# Shaping an antibody interface against a stress-response A/B barrel protein

The target is a stress-response A/B barrel domain-containing protein from the fungal family Gelatoporiaceae, and the sequence used may represent one domain of it.

Target sequence: MTVQHIVIAKFRNDESDEAKEQVFEKLSQLLGGIPAIKDFHVGPPILPGGARGFDFGMTLRFDDTEGFFEYVQHPNHEKIIAYLQPIVKESIAYPVDSPAQSKL

The binder is an antibody Fv, with residues numbered sequentially along each chain.

Starting design: VH: EVQLVESGGGVVQPGGSLRLSCVASGFDFDLNEMNWVRQAPGKGLEWVAFVNFEYGLKYYAESVRGRFTISRDDSKNTVFLQMDSLRPEDTAIYYCAKDKDENNEFLFRFNLEHWGQGTLVTVSS VL: QSALTQPASVSGSPGQSITISCTGTTSDSENNYVISWYQQHPGKAPKAIIFDNDERASGISNRFSGSKFGNTASLTISGLQAEDEADYYCAALPSPRKGLFGGGTKVTVL

The predicted pose of the binder on its target:
Amino acid sequence: MTVQHIVIAKFRNDESDEAKEQVFEKLSQLLGGIPAIKDFHVGPPILPGGARGFDFGMTLRFDDTEGFFEYVQHPNHEKIIAYLQPIVKESIAYPVDSPAQSKL
Amino acid sequence: EVQLVESGGGVVQPGGSLRLSCVASGFDFDLNEMNWVRQAPGKGLEWVAFVNFEYGLKYYAESVRGRFTISRDDSKNTVFLQMDSLRPEDTAIYYCAKDKDENNEFLFRFNLEHWGQGTLVTVSS
Amino acid sequence: QSALTQPASVSGSPGQSITISCTGTTSDSENNYVISWYQQHPGKAPKAIIFDNDERASGISNRFSGSKFGNTASLTISGLQAEDEADYYCAALPSPRKGLFGGGTKVTVL
């Protein structure tokens, strides 16, 4: 079964668009170095008014739960935590177990 | 009220083993990260080990990596520290400490909200 | 590599204000630590005072305040009282989920 990991986060302080883009670039660089991640996206909400103050999100796809746990143990995962630790105020992490896939 | 009660300390020879326990009450234990922190006689505080609640991930100070194992039993509201291959420099009071609520994968702070009274481990011949 | 430097001791008279510094290294991104502060009386377990650089822990007097500018955090105790005589430790996460304490500061009330 695939795992779809959903993360949303809120910056500790207001950030300029340039600063946000640097965060997204850094996260993409680190995520891209984790082989267990089969696909990922990082970016701001397209509807910020409904985002309840959350500033950005990530989606990560894994082939199974083993791949997900390889991700959480990967050295780049620790680097992402260290990078976000001083700049994130709030976060929600929600790994979805996807037993049924879309027939699309 | 939050309570953390450590036990299992004692005197052991170098190379020996001890298992520390910390029984927690007054909060949702299975929703909280747990830490062990030690203090050698006359010295400062040293973080030892961490276990998170969501993924069961375990982290250790380099001074104890490979010798100590942290674990948790959520059904008993208990965190453990298995200490193997003990050395004289492991002599310390060992405290169990609870992180502040709402840590998760990417929101993690070192905010040790509640502490136990500690249990003494002495490693000497 | 990673270290949190505190003065060994600080003293003040009753009613005065004192400040305890906690300085991280300046060598890399680790100097952006988020700091917590702990008080420890002799023979007692540590007690949390400040979270997240400046958030007082529950039940802590507003005489205690925290701040951080650059790689230096500060704990200020205003209206110094005899019961404030204790050891004070700053703490941070220089590496993910691997905690670090400062060396501690003994506060003496004259």

Every structure and outcome described here comes from a computational prediction, not from an experiment.

The site combines a largely helical stretch of the target, from F68 to Q85, with strand residues including H5, V7, M58 and K89 to S91. Target R12 lies in a nearby loop. In the starting design, heavy-chain CDR-H3 reaches both helices and strands, while heavy-chain CDR-H2 and light-chain CDR-L3 rest against the helices.

Each mutant is compared with the parent sequence, meaning the best design so far. Mutations carry forward only when the mutant improves on it.

## 1. Heavy-chain Y55E/F106K

Heavy-chain Y55E/F106K is predicted to destabilize the complex severely. In the parent sequence, Y55 of CDR-H2 lies against target F68, F69 and V72, while F106 of CDR-H3 fills a mostly hydrophobic pocket formed by target V7, M58, H77, I80, I81 and L84. The mutant cannot be placed reliably on the target. Putting charges against these nonpolar surfaces is probably costly, although the effects of the two mutations cannot be separated.

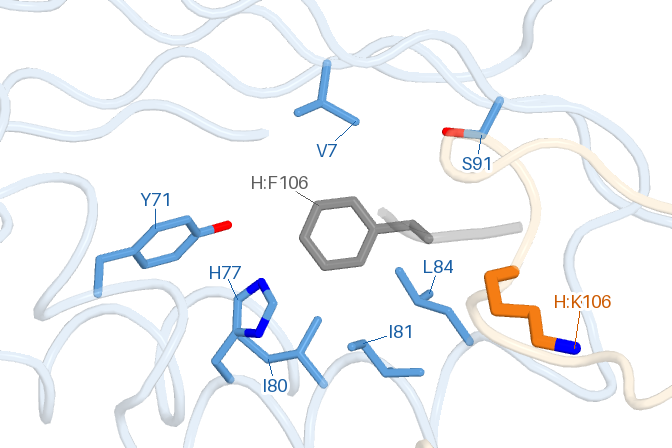
Heavy-chain F106K, overlaid on the parent's pose, with the old side chain in gray, the new one in orange and target residues including V7, I80 and L84 in blue. Here and below, any dashes link polar atoms that lie close in one sampled model; some don't hold up in repeat predictions, and the text doesn't count them.

## 2. Heavy-chain N104D/F106W

The pair N104D/F106W is predicted to be neutral, so the parent sequence stays. Heavy-chain D104 hydrogen-bonds to target S91, whose backbone the asparagine had bound. The tryptophan keeps much of the pocket, giving up target H77 and I81 while reaching L27 and hydrogen-bonding to Y71. A larger aromatic ring seems to fit here, with no net gain for the pair.

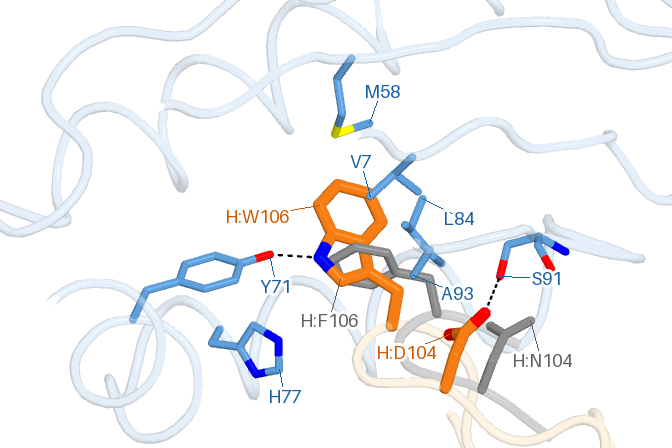
Heavy-chain N104D/F106W among target residues including V7, Y71, L84 and S91.

## 3. Heavy-chain L107Y

L107Y, in CDR-H3, is expected to make little difference and is not kept. Like leucine, tyrosine lies along target V88, K89 and E90, and its backbone adds a hydrogen bond to S91. Elsewhere, heavy-chain L57 loses target V72, so gains and losses may cancel.

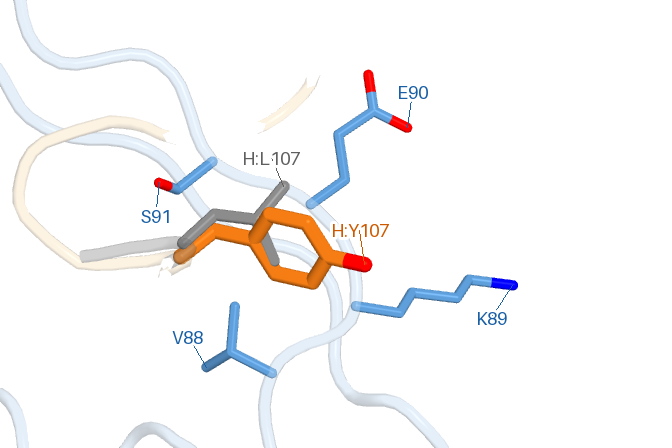
Heavy-chain L107Y beside target V88, K89, E90 and S91.

## 4. Heavy-chain G56R/R109L

G56R/R109L is predicted to stabilize the complex greatly, and this mutant becomes the parent sequence. Heavy-chain G56 had no lasting contact, whereas arginine forms a salt bridge with target E66, leans on F69 and hydrogen-bonds through its backbone to Q73.

Heavy-chain R109 had bonded to the backbone of target Q85 and V88, but held its positive charge near target R12. Leucine gives up those bonds and makes no consistent contact. The gain may come from the new CDR-H2 contacts, from relief of charge repulsion, or from both.

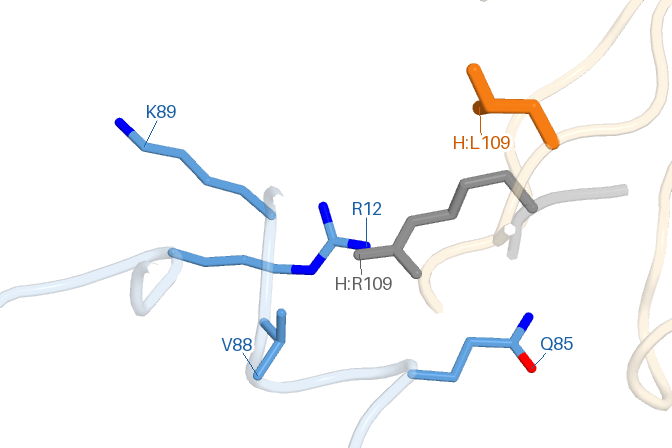
Heavy-chain R109L with target R12, Q85, V88 and K89.

## 5. Heavy-chain E54D/E105Y

E54D/E105Y is computed to be highly unfavorable and is discarded. In the parent sequence, heavy-chain E54 only grazes target F69, but heavy-chain E105 hydrogen-bonds to target H5, Y71 and H77. No dependable arrangement emerges for the mutant. The likelier cause is the bulky tyrosine, which cannot reproduce the way a carboxylate accepts hydrogen bonds from several directions, though E54D may contribute.

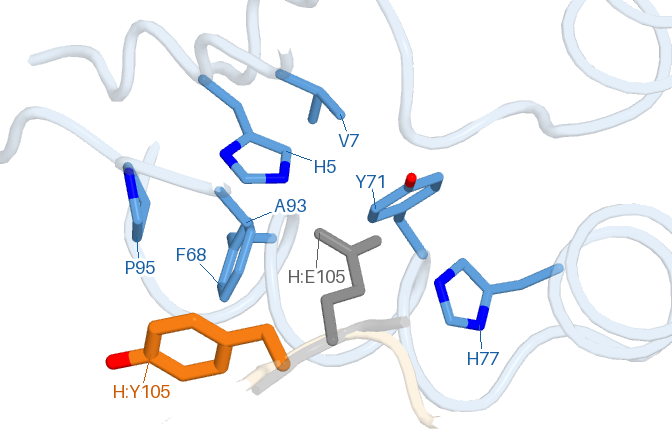
Heavy-chain E105Y with target residues including H5, Y71 and H77.

## 6. Heavy-chain Y59F

Removing a CDR-H2 hydroxyl with Y59F is predicted to be neutral, and tyrosine stays. Its marginal contact with target E78 disappears. Meanwhile, light-chain R97 gains a hydrogen bond to target H77 and light-chain L93 loses its bond to target Q85. The hydroxyl appears to matter little here.

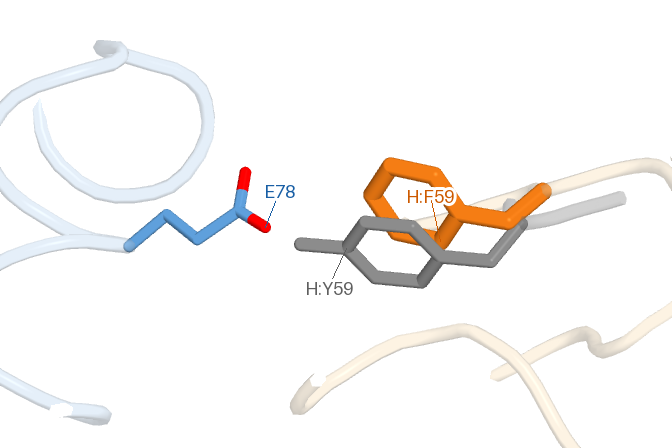
Heavy-chain Y59F near target E78.

## 7. Heavy-chain N104S/light-chain L93R

Heavy-chain N104S/light-chain L93R is expected to help, and both mutations enter the parent sequence. Serine only brushes target S91, losing the asparagine's hydrogen bond, while the arginine in CDR-L3 preserves the backbone bond to target Q85.

The gains appear elsewhere: heavy-chain L107 now meets target Q85 and V88, and heavy-chain L109 also reaches Q85, although heavy-chain R56 loses its salt bridge. CDR-H3 may be settling more snugly, but neither mutation can take sole credit.

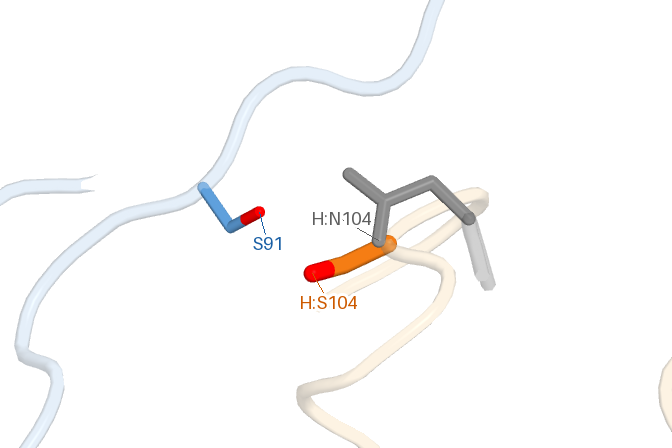
Heavy-chain N104S next to target S91.

## 8. Heavy-chain R56Q/L107Y

R56Q/L107Y is predicted to be deleterious and is dropped. Glutamine loses the arginine's contacts with target F69 and Q73. Tyrosine keeps target E90 but trades Q85 and V88 for K89. The earlier neutral result for L107Y points toward R56Q as the cause, though the leucine now has different contacts to lose.

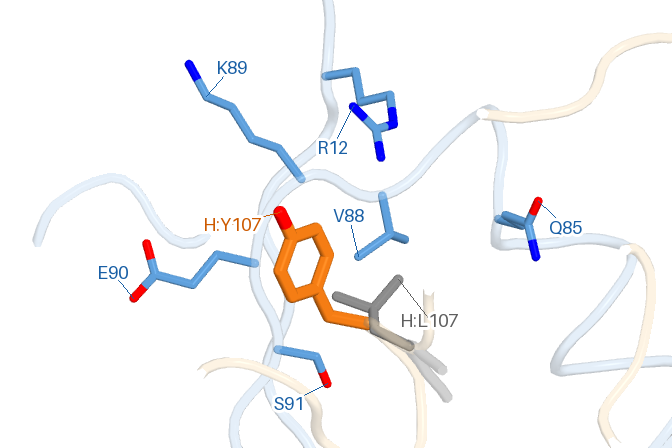
Heavy-chain L107Y with target residues including Q85, V88, K89 and E90.

## 9. Heavy-chain F106I/L109E

The combination F106I/L109E is expected to hurt, leaving the parent sequence unchanged. Isoleucine retains target V7 and L84 and adds S91, but no longer reaches M58, H77, I80 or I81. Glutamate exchanges contact with target Q85 for a salt bridge to R12, while light-chain D52 loses its bridge to target K89. Plausibly, the new charge pair cannot make up for an underfilled pocket.

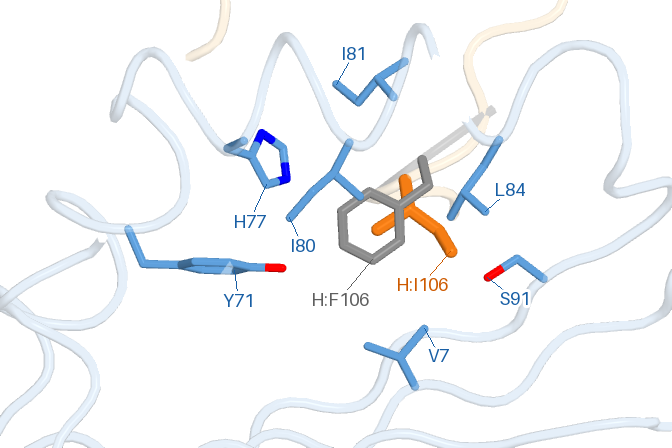
Heavy-chain F106I among target residues including V7, I80, I81 and L84.

## 10. Heavy-chain N111D

N111D is computed to be neither favorable nor unfavorable and is not retained. Neither residue at this CDR-H3 position engages the target consistently, which may explain why the added charge is tolerated. Heavy-chain L107 loses target Q85 without evident cost.

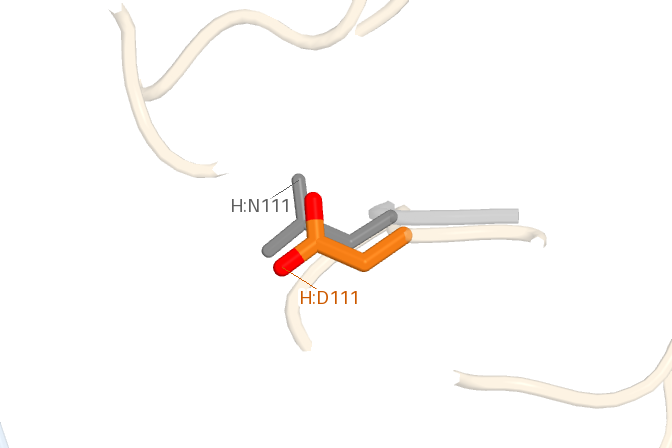
Heavy-chain N111D, with no target residue near enough to show.

## 11. Heavy-chain S104L/light-chain R93S

Heavy-chain S104L/light-chain R93S is predicted to destabilize the complex strongly and is rejected. Leucine makes fuller contact with target S91, but light-chain S93 lacks the backbone hydrogen bond to target Q85. Light-chain V34 and D52 also lose target R12 and K89, respectively, and heavy-chain L107 loses target Q85. This suggests a wider loosening that outweighs the restored salt bridge of heavy-chain R56, with either mutation a possible cause.

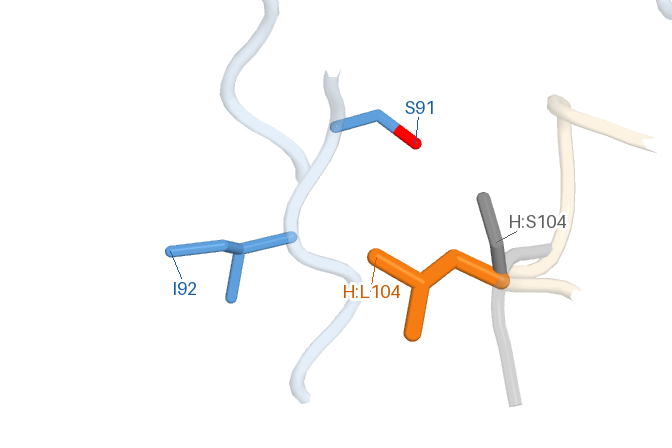
Heavy-chain S104L beside target S91 and I92.

## 12. Light-chain S95Y

In CDR-L3, S95Y is computed to be unfavorable, so serine remains. Serine only skims target A82, whereas tyrosine spreads over E78, K79 and A82. Despite further gains elsewhere, heavy-chain R56, L107 and F108 lose their respective contacts with target Q73, Q85 and I81. The larger side chain may win local contact by displacing other loops.

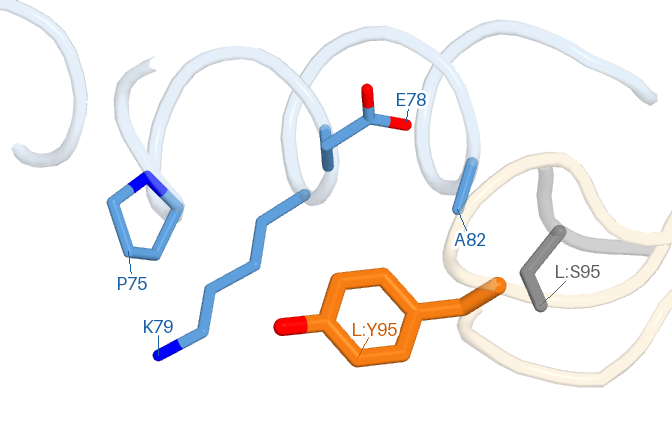
Light-chain S95Y with target P75, E78, K79 and A82.

## 13. Heavy-chain S104E

S104E is predicted to be neutral and is not carried forward. Glutamate, like serine, makes only glancing contact with target S91. Together with the earlier aspartate mutant, this suggests that heavy-chain position 104 accepts a range of polar side chains.

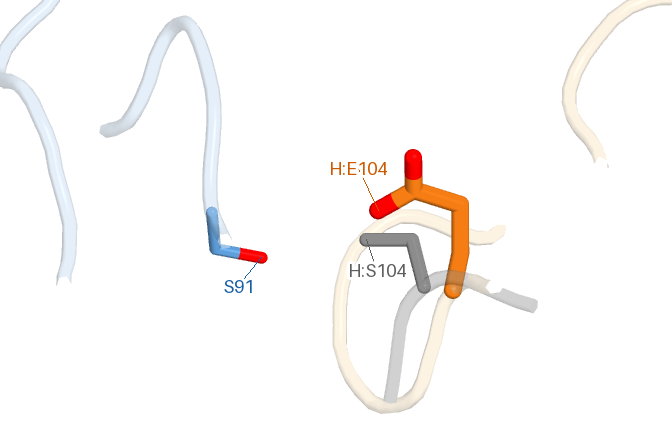
Heavy-chain S104E near target S91.

## 14. Light-chain P94H

P94H is expected to hurt badly, and proline stays. It sits lightly against target A82 and Q85, while histidine finds no stable partner. Light-chain P96 loses target I81, and heavy-chain L107 and F108 lose their interactions with target Q85. Because proline restricts the backbone, it may hold CDR-L3 in a shape that also supports CDR-H3.

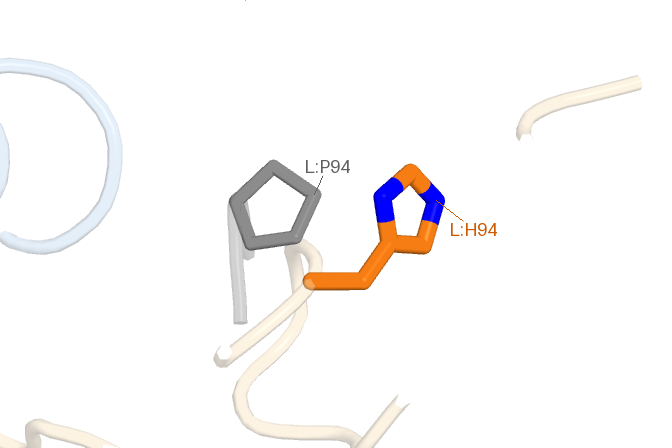
Light-chain P94H, with no target residue within drawing range.

## 15. Heavy-chain Y55H/F106W

Y55H/F106W is predicted to be strongly deleterious and is set aside. Histidine loses the tyrosine's contacts with target F68 and V72. Tryptophan again occupies the pocket and bonds to target Y71, while heavy-chain L107 and F108 lose their hold on target Q85. Since F106W was tolerated in mutant 2, suspicion falls on the smaller, more polar histidine, although the surrounding sequence differs.

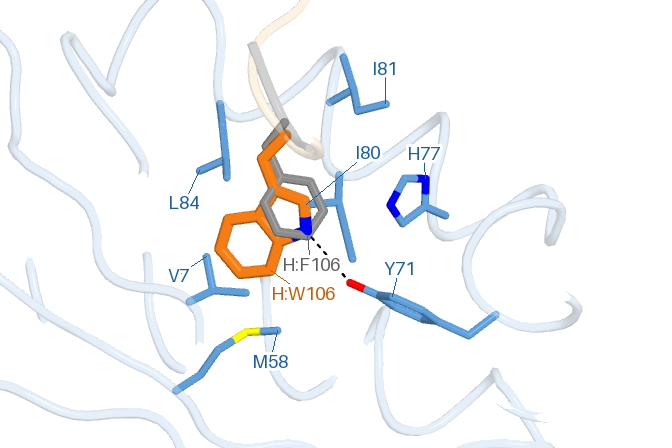
Heavy-chain F106W among target residues including V7, M58, Y71 and I80.

## 16. Heavy-chain Y59H/light-chain P96K

Heavy-chain Y59H/light-chain P96K is predicted to destabilize the complex and is not adopted. Histidine loses a faint contact with target E78. Lysine keeps the proline's contacts with target E78 and I81, adding hydrogen bonds to H77 and the V72 backbone, but heavy-chain F106 loses target I81. The contacts do not clearly explain the result, and lost loop rigidity is one possibility.

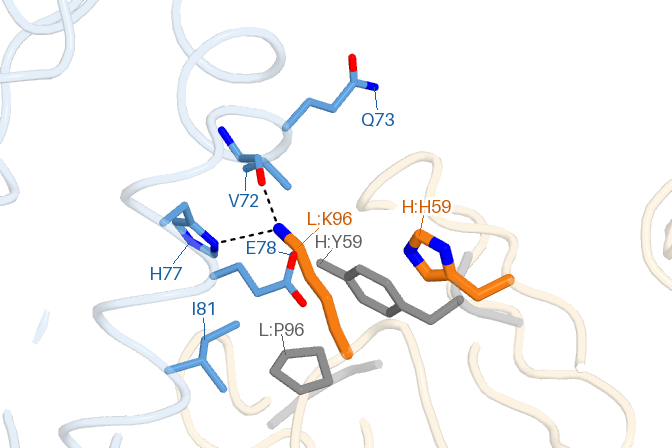
Heavy-chain Y59H/light-chain P96K with target V72, Q73, H77, E78 and I81.

## 17. Heavy-chain L57T/light-chain V34E

Heavy-chain L57T/light-chain V34E is computed to be unfavorable, so the parent sequence stands. Threonine retains little of the leucine's contact with target V72. In CDR-L1, glutamate turns simple contact with target R12 into a salt bridge, and light-chain N32 gains hydrogen bonds nearby. However, heavy-chain L107 and L109 both lose target Q85, and the former also loses target V88. The polar gains may not repay the lost packing.

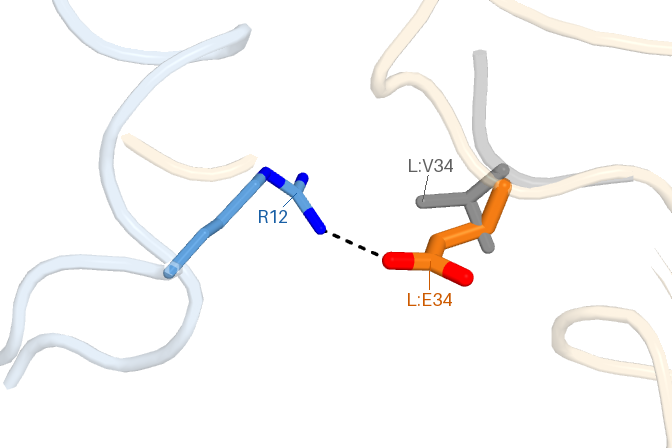
Light-chain V34E beside target R12, with the old binder overlaid on the new pose.

## 18. Heavy-chain F108H

F108H, in CDR-H3, is predicted to be beneficial and is kept. Like phenylalanine, histidine rests against target I81 and hydrogen-bonds through its backbone to Q85. Elsewhere, heavy-chain R56 loses its bond to target Q73, so the contacts do not account for the gain. A smaller, more polar ring may simply suit these surroundings.

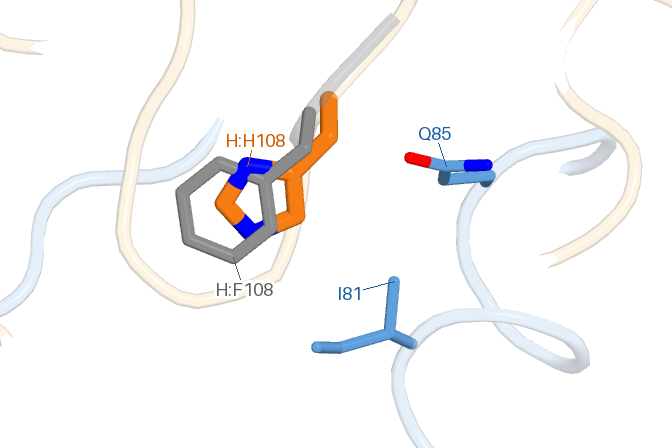
Heavy-chain F108H with target I81 and Q85.

## The resulting design

Mutant 18 is the best design overall, and its complex is predicted to be far more favorable than the starting one. It carries heavy-chain G56R/N104S/F108H/R109L and light-chain L93R.

Final design: VH: EVQLVESGGGVVQPGGSLRLSCVASGFDFDLNEMNWVRQAPGKGLEWVAFVNFEYRLKYYAESVRGRFTISRDDSKNTVFLQMDSLRPEDTAIYYCAKDKDENSEFLHLFNLEHWGQGTLVTVSS VL: QSALTQPASVSGSPGQSITISCTGTTSDSENNYVISWYQQHPGKAPKAIIFDNDERASGISNRFSGSKFGNTASLTISGLQAEDEADYYCAARPSPRKGLFGGGTKVTVL

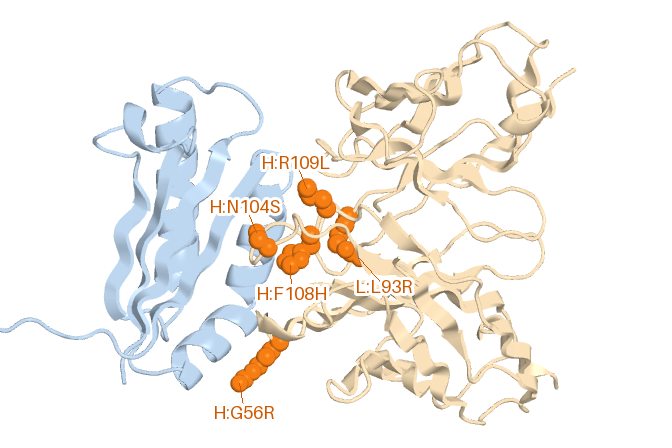
The whole final complex, with the target in pale blue, the binder in pale orange and side chains that differ from the start as orange spheres.

## What this target wants from a binder

At the core, the predictions favor an aromatic ring at heavy-chain 106, filling the pocket around target V7, M58, I80 and L84, beside a glutamate at heavy-chain 105 that bonds to target H5, Y71 and H77. They favor heavy-chain Y55, R56 and L57 over the target's F68, F69 and V72 patch. These preferences are inferred from paired mutations, whereas the benefit of histidine over phenylalanine at heavy-chain 108 is seen in isolation.

Around target Q85, the favored design places leucines at heavy-chain 107 and 109 and keeps backbone hydrogen bonds from heavy-chain H108 and light-chain R93. In the light chain, the predictions also favor proline at 94, a small residue at 95 and probably proline at 96. Heavy-chain 104 and 111 appear to tolerate polar substitutions.

The predictions argue against charged or smaller side chains at heavy-chain 55 and 106, a bulky replacement for heavy-chain E105, and probably a positive charge beside target R12. They also caution against adding a salt bridge or hydrogen bond at the expense of existing packing, since several mutants make that trade and are computed to fare worse.